Designing a nanobody against Arabidopsis CRK14

How can one binder suit a surface that is acidic in one place, greasy in another and basic in a third? That is the problem posed by this site on the Gnk2-homologous domain of cysteine-rich receptor-like protein kinase 14 from Arabidopsis thaliana. All structures and outcomes here are computer predictions, untested by experiment.

Target sequence: QECGKTGFFVPQSRYETNRGLLLSSLPSNVSARGGFYNSSIGQGPDRVYALGMCIEGAEPDVCSDCIEYASNLLLDTCLNQTEGLAWPEKRILCMVRYSNSSF

Starting nanobody: QVQLVESGGGLVQTGDSLRLSCAASGRTYILLTMGWFRQAPGKERELVAAISYSGKRTYYADFAKGRFTISRDNAKNMLYLRMSSLKPEDTAVYYCAANEDVELVYPPEEYEYWGQGTQVTVSS

In silico complex, binder last:
Amino acid sequence: QECGKTGFFVPQSRYETNRGLLLSSLPSNVSARGGFYNSSIGQGPDRVYALGMCIEGAEPDVCSDCIEYASNLLLDTCLNQTEGLAWPEKRILCMVRYSNSSF
Amino acid sequence: QVQLVESGGGLVQTGDSLRLSCAASGRTYILLTMGWFRQAPGKERELVAAISYSGKRTYYADFAKGRFTISRDNAKNMLYLRMSSLKPEDTAVYYCAANEDVELVYPPEEYEYWGQGTQVTVSS
Repeated sequence: QECGKTGFFVPQSRYETNRGLLLSSLPSNVSARGGFYNSSIGQGPDRVYALGMCIEGAEPDVCSDCIEYASNLLLDTCLNQTEGLAWPEKRILCMVRYSNSSF
Repeated sequence: QVQLVESGGGLVQTGDSLRLSCAASGRTYILLTMGWFRQAPGKERELVAAISYSGKRTYYADFAKGRFTISRDNAKNMLYLRMSSLKPEDTAVYYCAANEDVELVYPPEEYEYWGQGTQVTVSS
């Protein structure tokens, strides 16, 4: 994974809450939409953007499992950075990105 | 680094049940797939069961189907194997293993993290 280097949010902020909610929604939404989903939650400085994607042809349960893994990796390793990107190290079957800026 | 430590092995009789546990510590958030292997004397290490990160996908070797149940608890960093209807041929050292990949079925050499094993002996 890679955590952003220039932006930080305050612990227990609305941004942190919104990141958690948005990332937790990705596994089901990505898998249900054929392996690609982007969305955002919050307003102004508290707005979080996120993207999840799986490789073409991934089974829905494999995709959902991979997105859940990548999302939890971000929550556990990018403790207060406003941006982050994660993927399985051995094989890039999926990826998850979040940011305070749209992409 | 990740450490895996098995427990719960022992001497039991044919038909008994036994629950193996594996405690993971260290960088446990990278353990995508976990599984149990076993190795009987003079035999090669073989996959018994494997489980995905979410627990929704599982694999069982033919000899384990219907008798063994794999599960994991990510909040406690634990992997379990409940074994029932045990037979003398289940006698082996059982190993906890983990990988940073989503595939469940890999040969032993593809798994990156291993415990030291726990002995299960099933007497007649």

Numbering runs sequentially along each chain, rather than by an antibody scheme. Residues cited between 61 and 93 are the target's, and all others are the binder's. The target's helices carry acidic Asp61, Asp65 and Glu68 alongside Tyr69 and Leu73, while its loop residues include Glu89, Lys90 and Arg91. Each mutant is made from and compared with the current lead, initially the starting nanobody.

Problem. The binder's Tyr29, in CDR1, rests on target Leu73 and Thr77. In CDR2, Ser52 grazes Asp65, while Tyr53 lies against Glu68 and Tyr69 and hydrogen-bonds to Asn72. Are Y29F, S52R and Y53W together bad news for predicted binding?

Solution. Yes, bad news. No reliable pose emerges. Two enlarged CDR2 side chains may crowd the helix, but no single mutation can be blamed.

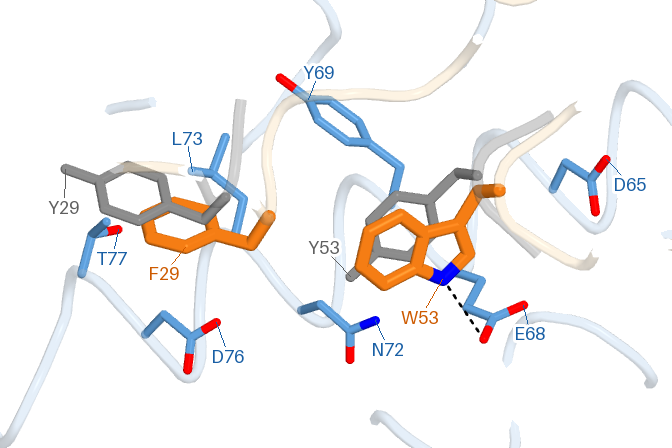
Y29F and Y53W near target Tyr69, Asn72 and Leu73, with old side chains gray, new ones orange and target residues blue. Dashes in these pictures mark polar contacts in a single prediction; the description keeps to bonds found in a majority of the models.

Problem. Glu103, in CDR3, forms a salt bridge with target Arg91. Is E103Q predicted to be affinity-enhancing, affinity-reducing or neutral?

Solution. Neutral, so the lead stands. Glutamine keeps no lasting contact, suggesting that this bridge contributes little.

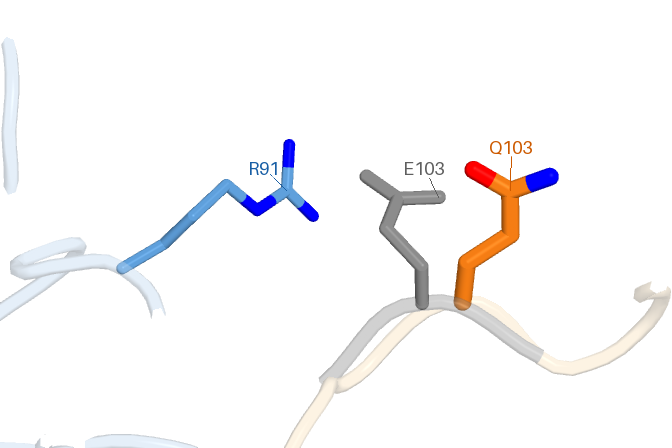
E103Q beside target Arg91.

Problem. Asn99, in CDR3, only brushes target Lys90. Does N99L leave modelled binding unchanged?

Solution. Yes, essentially, and it is not kept. Leucine also just brushes Lys90, so it probably buries little new surface.

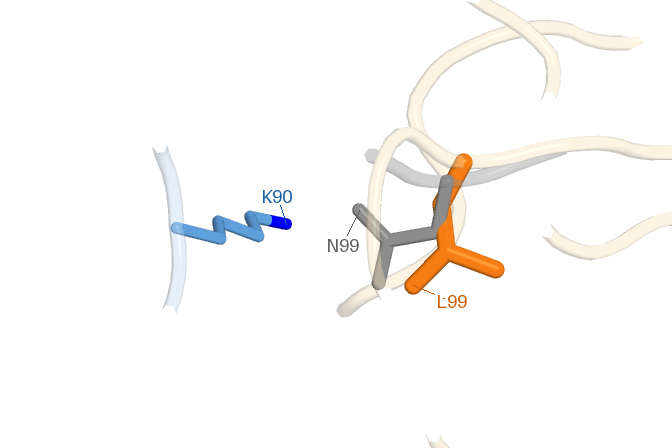
N99L beside target Lys90.

Problem. Y29N, S52K and Y53Q replace both helix-contacting tyrosines and the serine near target Asp65. Does predicted affinity go up or down?

Solution. Down, and the binder has no dependable placement. Lost aromatic packing or crowding by lysine could be responsible.

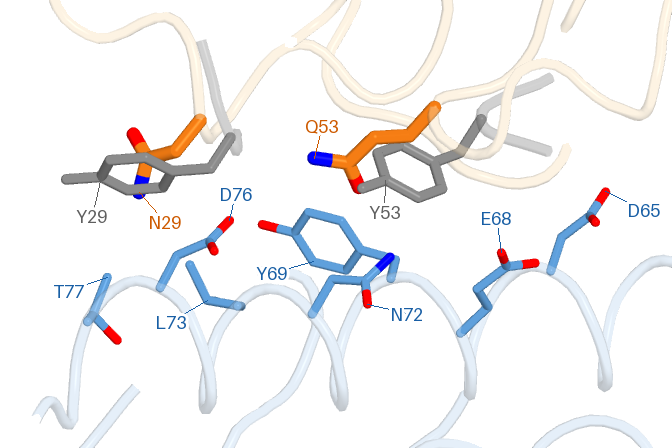
Y53Q and Y29N near target Glu68, Tyr69, Asn72 and Leu73.

Problem. Y29F alone removes the hydroxyl from the ring lying on target Leu73 and Thr77. Should we expect it to boost binding?

Solution. No, expect no real change, and the lead stays. The pose shifts, Phe29 loses steady contact, and Leu31 replaces Leu32 against target Tyr69, perhaps compensating.

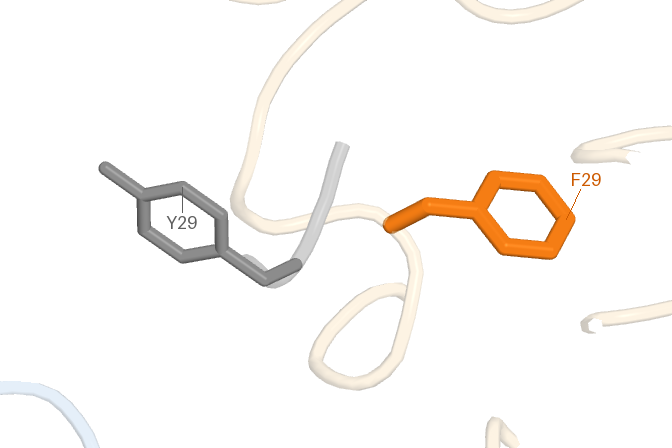
Y29F with the old binder laid onto the new pose, and no target residue near enough to draw.

Problem. Asp101, in CDR3, leans on target Lys90. Would D101S be a predicted gain or loss?

Solution. A large gain, and this mutant becomes the lead. Serine holds no steady contact, but Glu100 now meets Lys90, Val102 meets Pro88, and Tyr29 gains a backbone hydrogen bond with Tyr69. Shedding a charge near target Glu89 may help CDR3 settle, though the contacts do not fully explain the size of the effect.

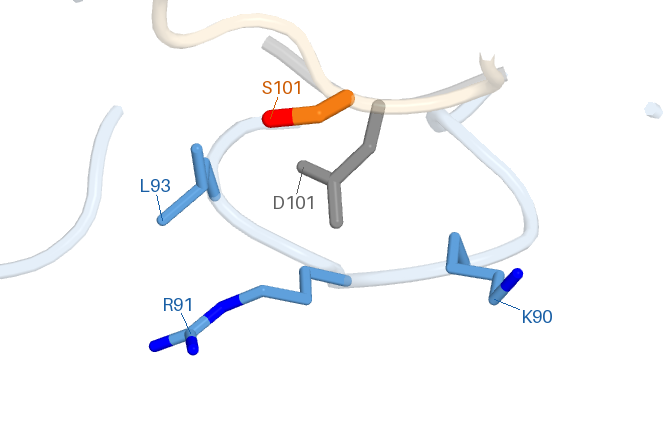
D101S near target Lys90, Arg91 and Leu93.

Problem. Leu32, in CDR1, presses on target Tyr69. Is L32G bad news for computed binding?

Solution. No, good news, and it joins D101S in the lead. Glycine hardly reaches Tyr69, but backbone hydrogen bonds appear between Ile30 and Tyr69 and between Tyr53 and Asp65. Removing bulk probably lets the loops sit more snugly on the helix.

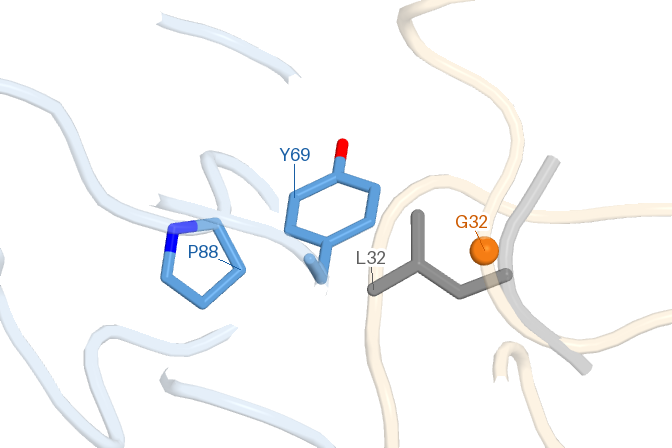
L32G near target Tyr69 and Pro88.

Problem. G32S puts a small side chain where glycine skims target Tyr69. Should we class it as enhancing, reducing or neutral for predicted affinity?

Solution. Neutral, so glycine stays. Serine contacts Tyr69, while the Tyr53 bond to Asp65 goes. There seems to be room for something this small.

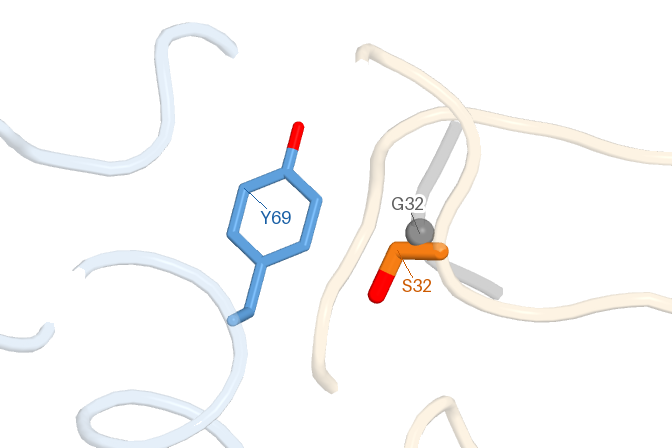
G32S beside target Tyr69.

Problem. Glu100, in CDR3, lightly touches target Tyr69, Pro88, Glu89 and Lys90. Does E100I leave predicted binding unchanged?

Solution. Yes, and the lead is retained. Isoleucine settles on Lys90 as Asn99 leaves it, apparently an even trade.

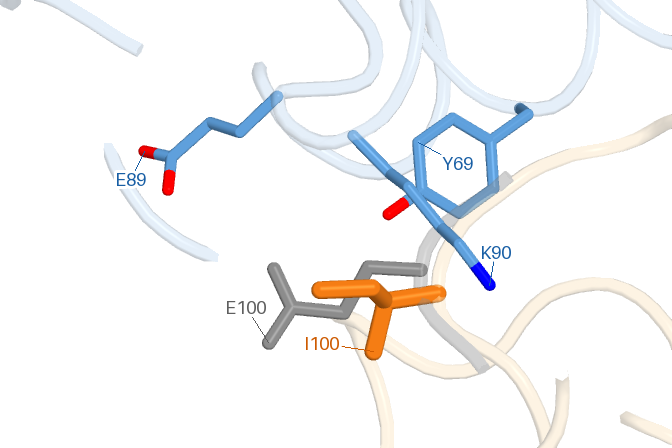
E100I near target Tyr69, Glu89 and Lys90.

Problem. Gly32 skims target Tyr69, Ser52 now hydrogen-bonds to Asp65, and Tyr53 spans Asp65, Glu68, Tyr69 and Asn72. Which way do G32L, S52K and Y53E push modelled affinity?

Solution. Sharply down, with no trustworthy pose. The mutant restores bulk at 32, removes a hydrogen-bonding serine and puts a negative charge beside target acids, any of which could hurt.

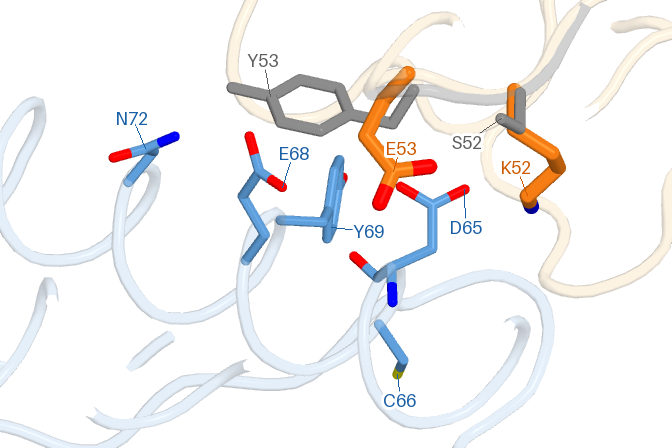
Y53E and S52K, laid onto the earlier pose, near target Asp65, Glu68 and Tyr69.

Problem. Gly32 sits by target Tyr69, CDR2's Ser54 hydrogen-bonds to Asp65, and CDR3's Glu110 forms salt bridges with Lys90 and Arg91. Should we expect a boost from G32V, S54M and E110Q?

Solution. No, expect a steep decline. Val32 meets Tyr69 and Met54 lies on Asp65 and Glu68, but the serine's side-chain bond and both bridges vanish. The added packing seems a poor substitute for these polar links.

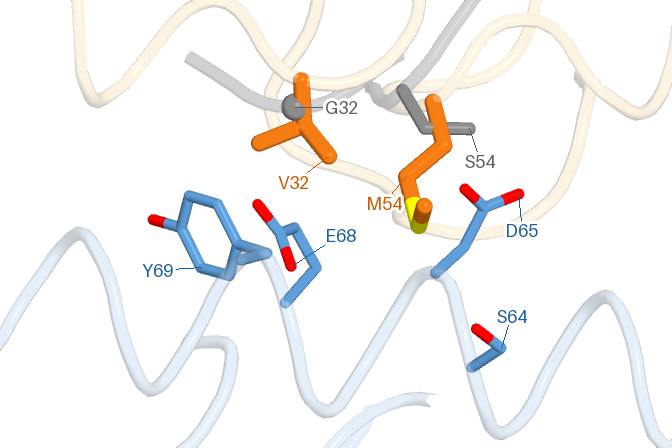
S54M and G32V near target Asp65, Glu68 and Tyr69.

Problem. CDR1's Ile30 has a backbone bond with target Tyr69, Tyr53 covers the helix, and CDR3's Val105 grazes Arg91. Would I30M, Y53V and V105I be a computed gain or loss?

Solution. A loss. Met30 keeps the bond and Ile105 reaches Lys90, but Val53 scarcely touches the helix. The missing ring is a plausible cause, though it is not isolated here.

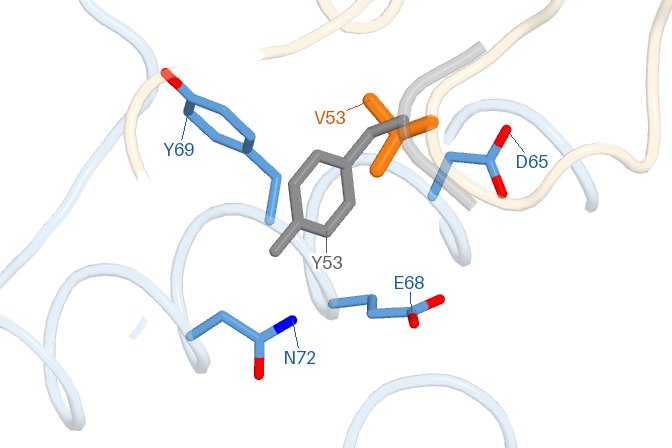
Y53V near target Asp65, Glu68, Tyr69 and Asn72.

Problem. Tyr29 rests on target Leu73, Asp76 and Thr77, Ser54 bonds to Asp65, and Glu110 pairs with Lys90 and Arg91. Are Y29T, S54R and E110Y bad news for predicted binding?

Solution. Yes, bad news. Arg54 forms salt bridges with Asp65 and Glu68, but Thr29 retains only Asp76 and Tyr110 finds no stable partner. The losses apparently outweigh the new bridges.

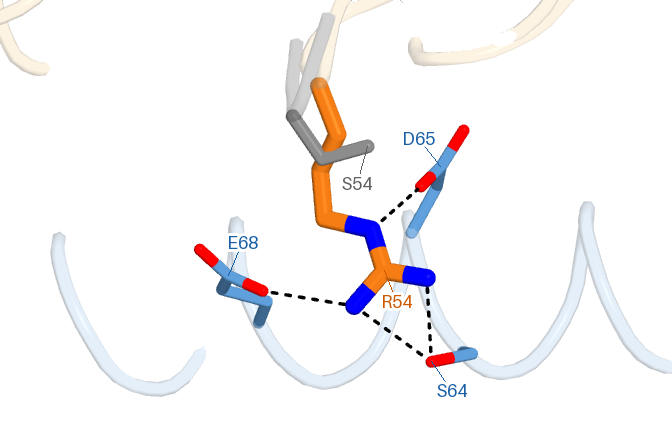
S54R near target Ser64, Asp65 and Glu68.

Problem. Y53R alone replaces the ring lying on target Glu68 and Tyr69 and hydrogen-bonding to Asn72. Does the prediction class it as enhancing, reducing or neutral?

Solution. Strongly affinity-reducing. Arginine touches only Tyr69 and forms no salt bridge despite the nearby acids. The position seems to need tyrosine's particular shape and hydroxyl.

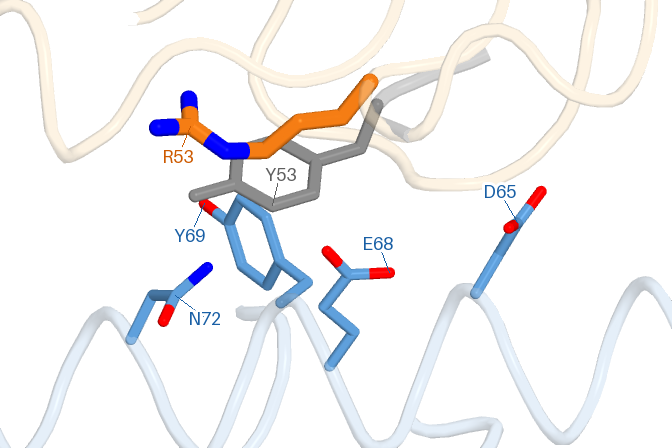
Y53R near target Asp65, Glu68, Tyr69 and Asn72.

Problem. Tyr29 lies on target Leu73, Asp76 and Thr77, while CDR3's Glu110 and Glu112 both pair with Lys90, the former also with Arg91. Do Y29F, E110W and E112D leave computed binding unchanged?

Solution. No, it goes down. Phe29 disengages, Trp110 rests on Arg91, and Asp112 keeps its bridge. Weaker charge pairing may contribute, as may Tyr53 slipping off Tyr69.

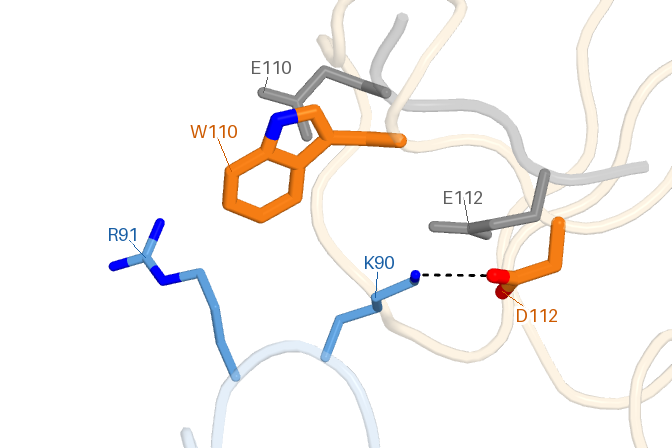
E110W and E112D near target Lys90 and Arg91.

Problem. G32E places a carboxylate where glycine skims target Tyr69. Does predicted affinity rise or fall?

Solution. It falls a long way. Glutamate hydrogen-bonds to Tyr69, but the backbone bonds at Ile30 and Tyr53 disappear. A long, charged side chain probably fits this tight space badly.

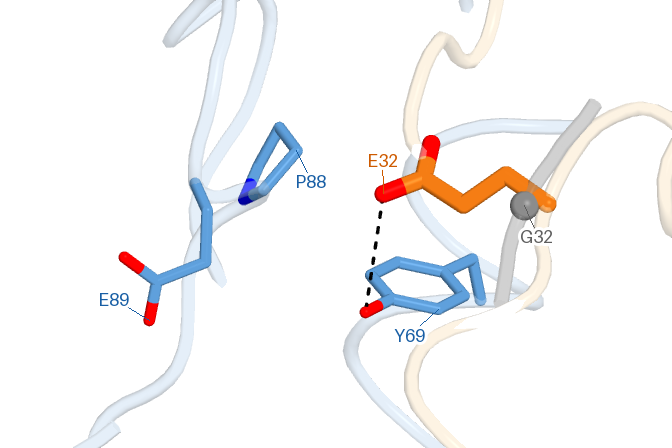
G32E near target Tyr69, Pro88 and Glu89.

Problem. Tyr29 lies on target Leu73, Asp76 and Thr77, CDR2's Lys56 has no steady partner, and Glu100 brushes Tyr69 and the target loop. Should we expect Y29L, K56R and E100Y to boost binding?

Solution. Yes, a boost is predicted, and all three enter the lead. Arg56 forms salt bridges with Asp65 and Glu68 and bonds to Ser64. Tyr100 lies on Glu89, their backbones hydrogen-bonded. Leu29 only grazes Asp76, while Ile30 spreads over Tyr69, Asn72 and Leu73. Better charge matching is a likely reason, but the mutations share the credit.

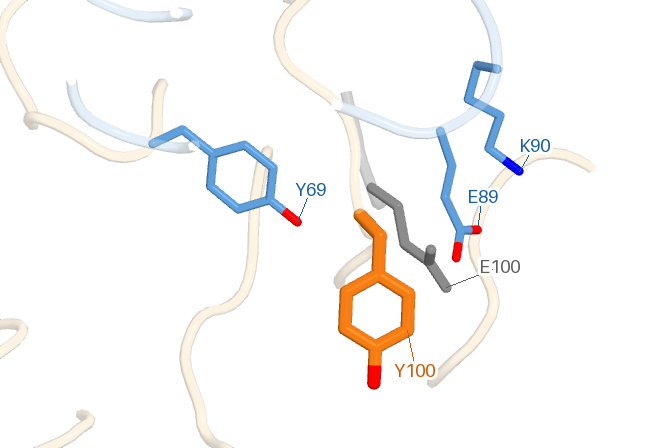
E100Y near target Tyr69, Glu89 and Lys90.

Problem. Gly32 skims target Tyr69, Ser101 now bonds to the Glu89 backbone and touches Lys90, and Glu112 pairs with Lys90. Would G32I, S101L and E112D be a modelled gain or loss?

Solution. A large loss. Ile32 meets Tyr69 and Leu101 meets Lys90 and Arg91, but Asp112 loses its bridge and Ile30 loses helix packing. Bulk at two small positions may disturb the fit.

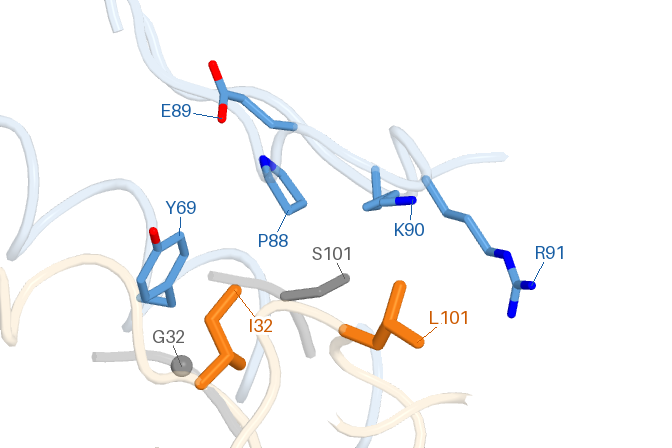
S101L and G32I near target Tyr69, Glu89, Lys90 and Arg91.

Problem. Gly32 and Tyr53 flank target Tyr69, while CDR2's Arg57 covers Asp61 and Val62 and forms a salt bridge with Asp65. Are G32N, Y53N and R57N bad news for predicted binding?

Solution. Yes, very bad news, and no convincing pose remains. Losing both a ring and a positive charge probably undermines CDR2's hold, though the three effects cannot be separated.

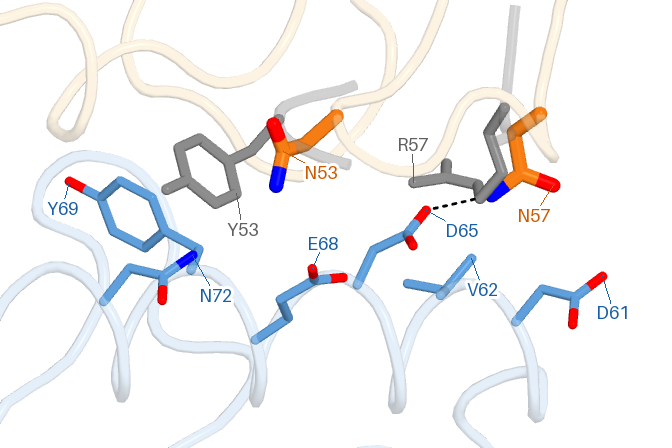
R57N and Y53N near target Asp61, Asp65, Glu68 and Tyr69.

The best design carries Y29L, L32G, K56R, E100Y and D101S. It is predicted to bind far better than the start, with a confidently modelled interface.

Final nanobody: QVQLVESGGGLVQTGDSLRLSCAASGRTLILGTMGWFRQAPGKERELVAAISYSGRRTYYADFAKGRFTISRDNAKNMLYLRMSSLKPEDTAVYYCAANYSVELVYPPEEYEYWGQGTQVTVSS

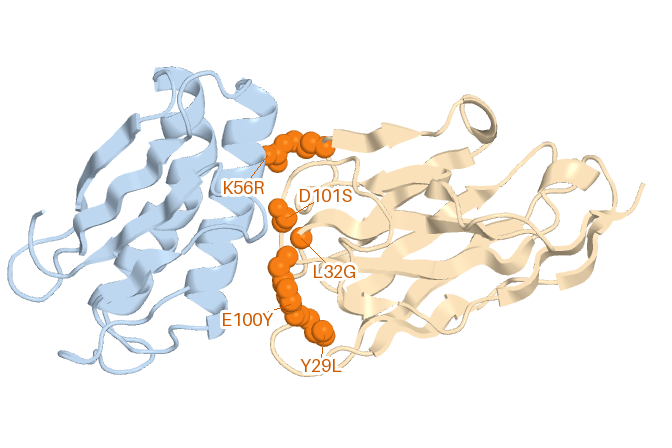
The final complex, target pale blue and binder pale orange, with changed side chains as orange spheres.

On the target's acidic helix, the predictions favor binder arginines at 56 and 57, with serines at 52 and 54 hydrogen-bonding to Asp65. They favor tyrosine at 53, since every mutant replacing it fares worse. Around target Tyr69, hydrophobic Ile30 and Val102 supply packing, while position 32 does best with glycine or serine.

At the target's loop, the predictions favor a small, uncharged serine at 101, accommodate Tyr100 against Glu89, and lean toward keeping Glu110 and Glu112 for Lys90, though those two change only alongside other mutations. They argue against bulk or negative charge at 32, aspartate at 101, and trading Tyr53 for a positive charge just because acids lie nearby.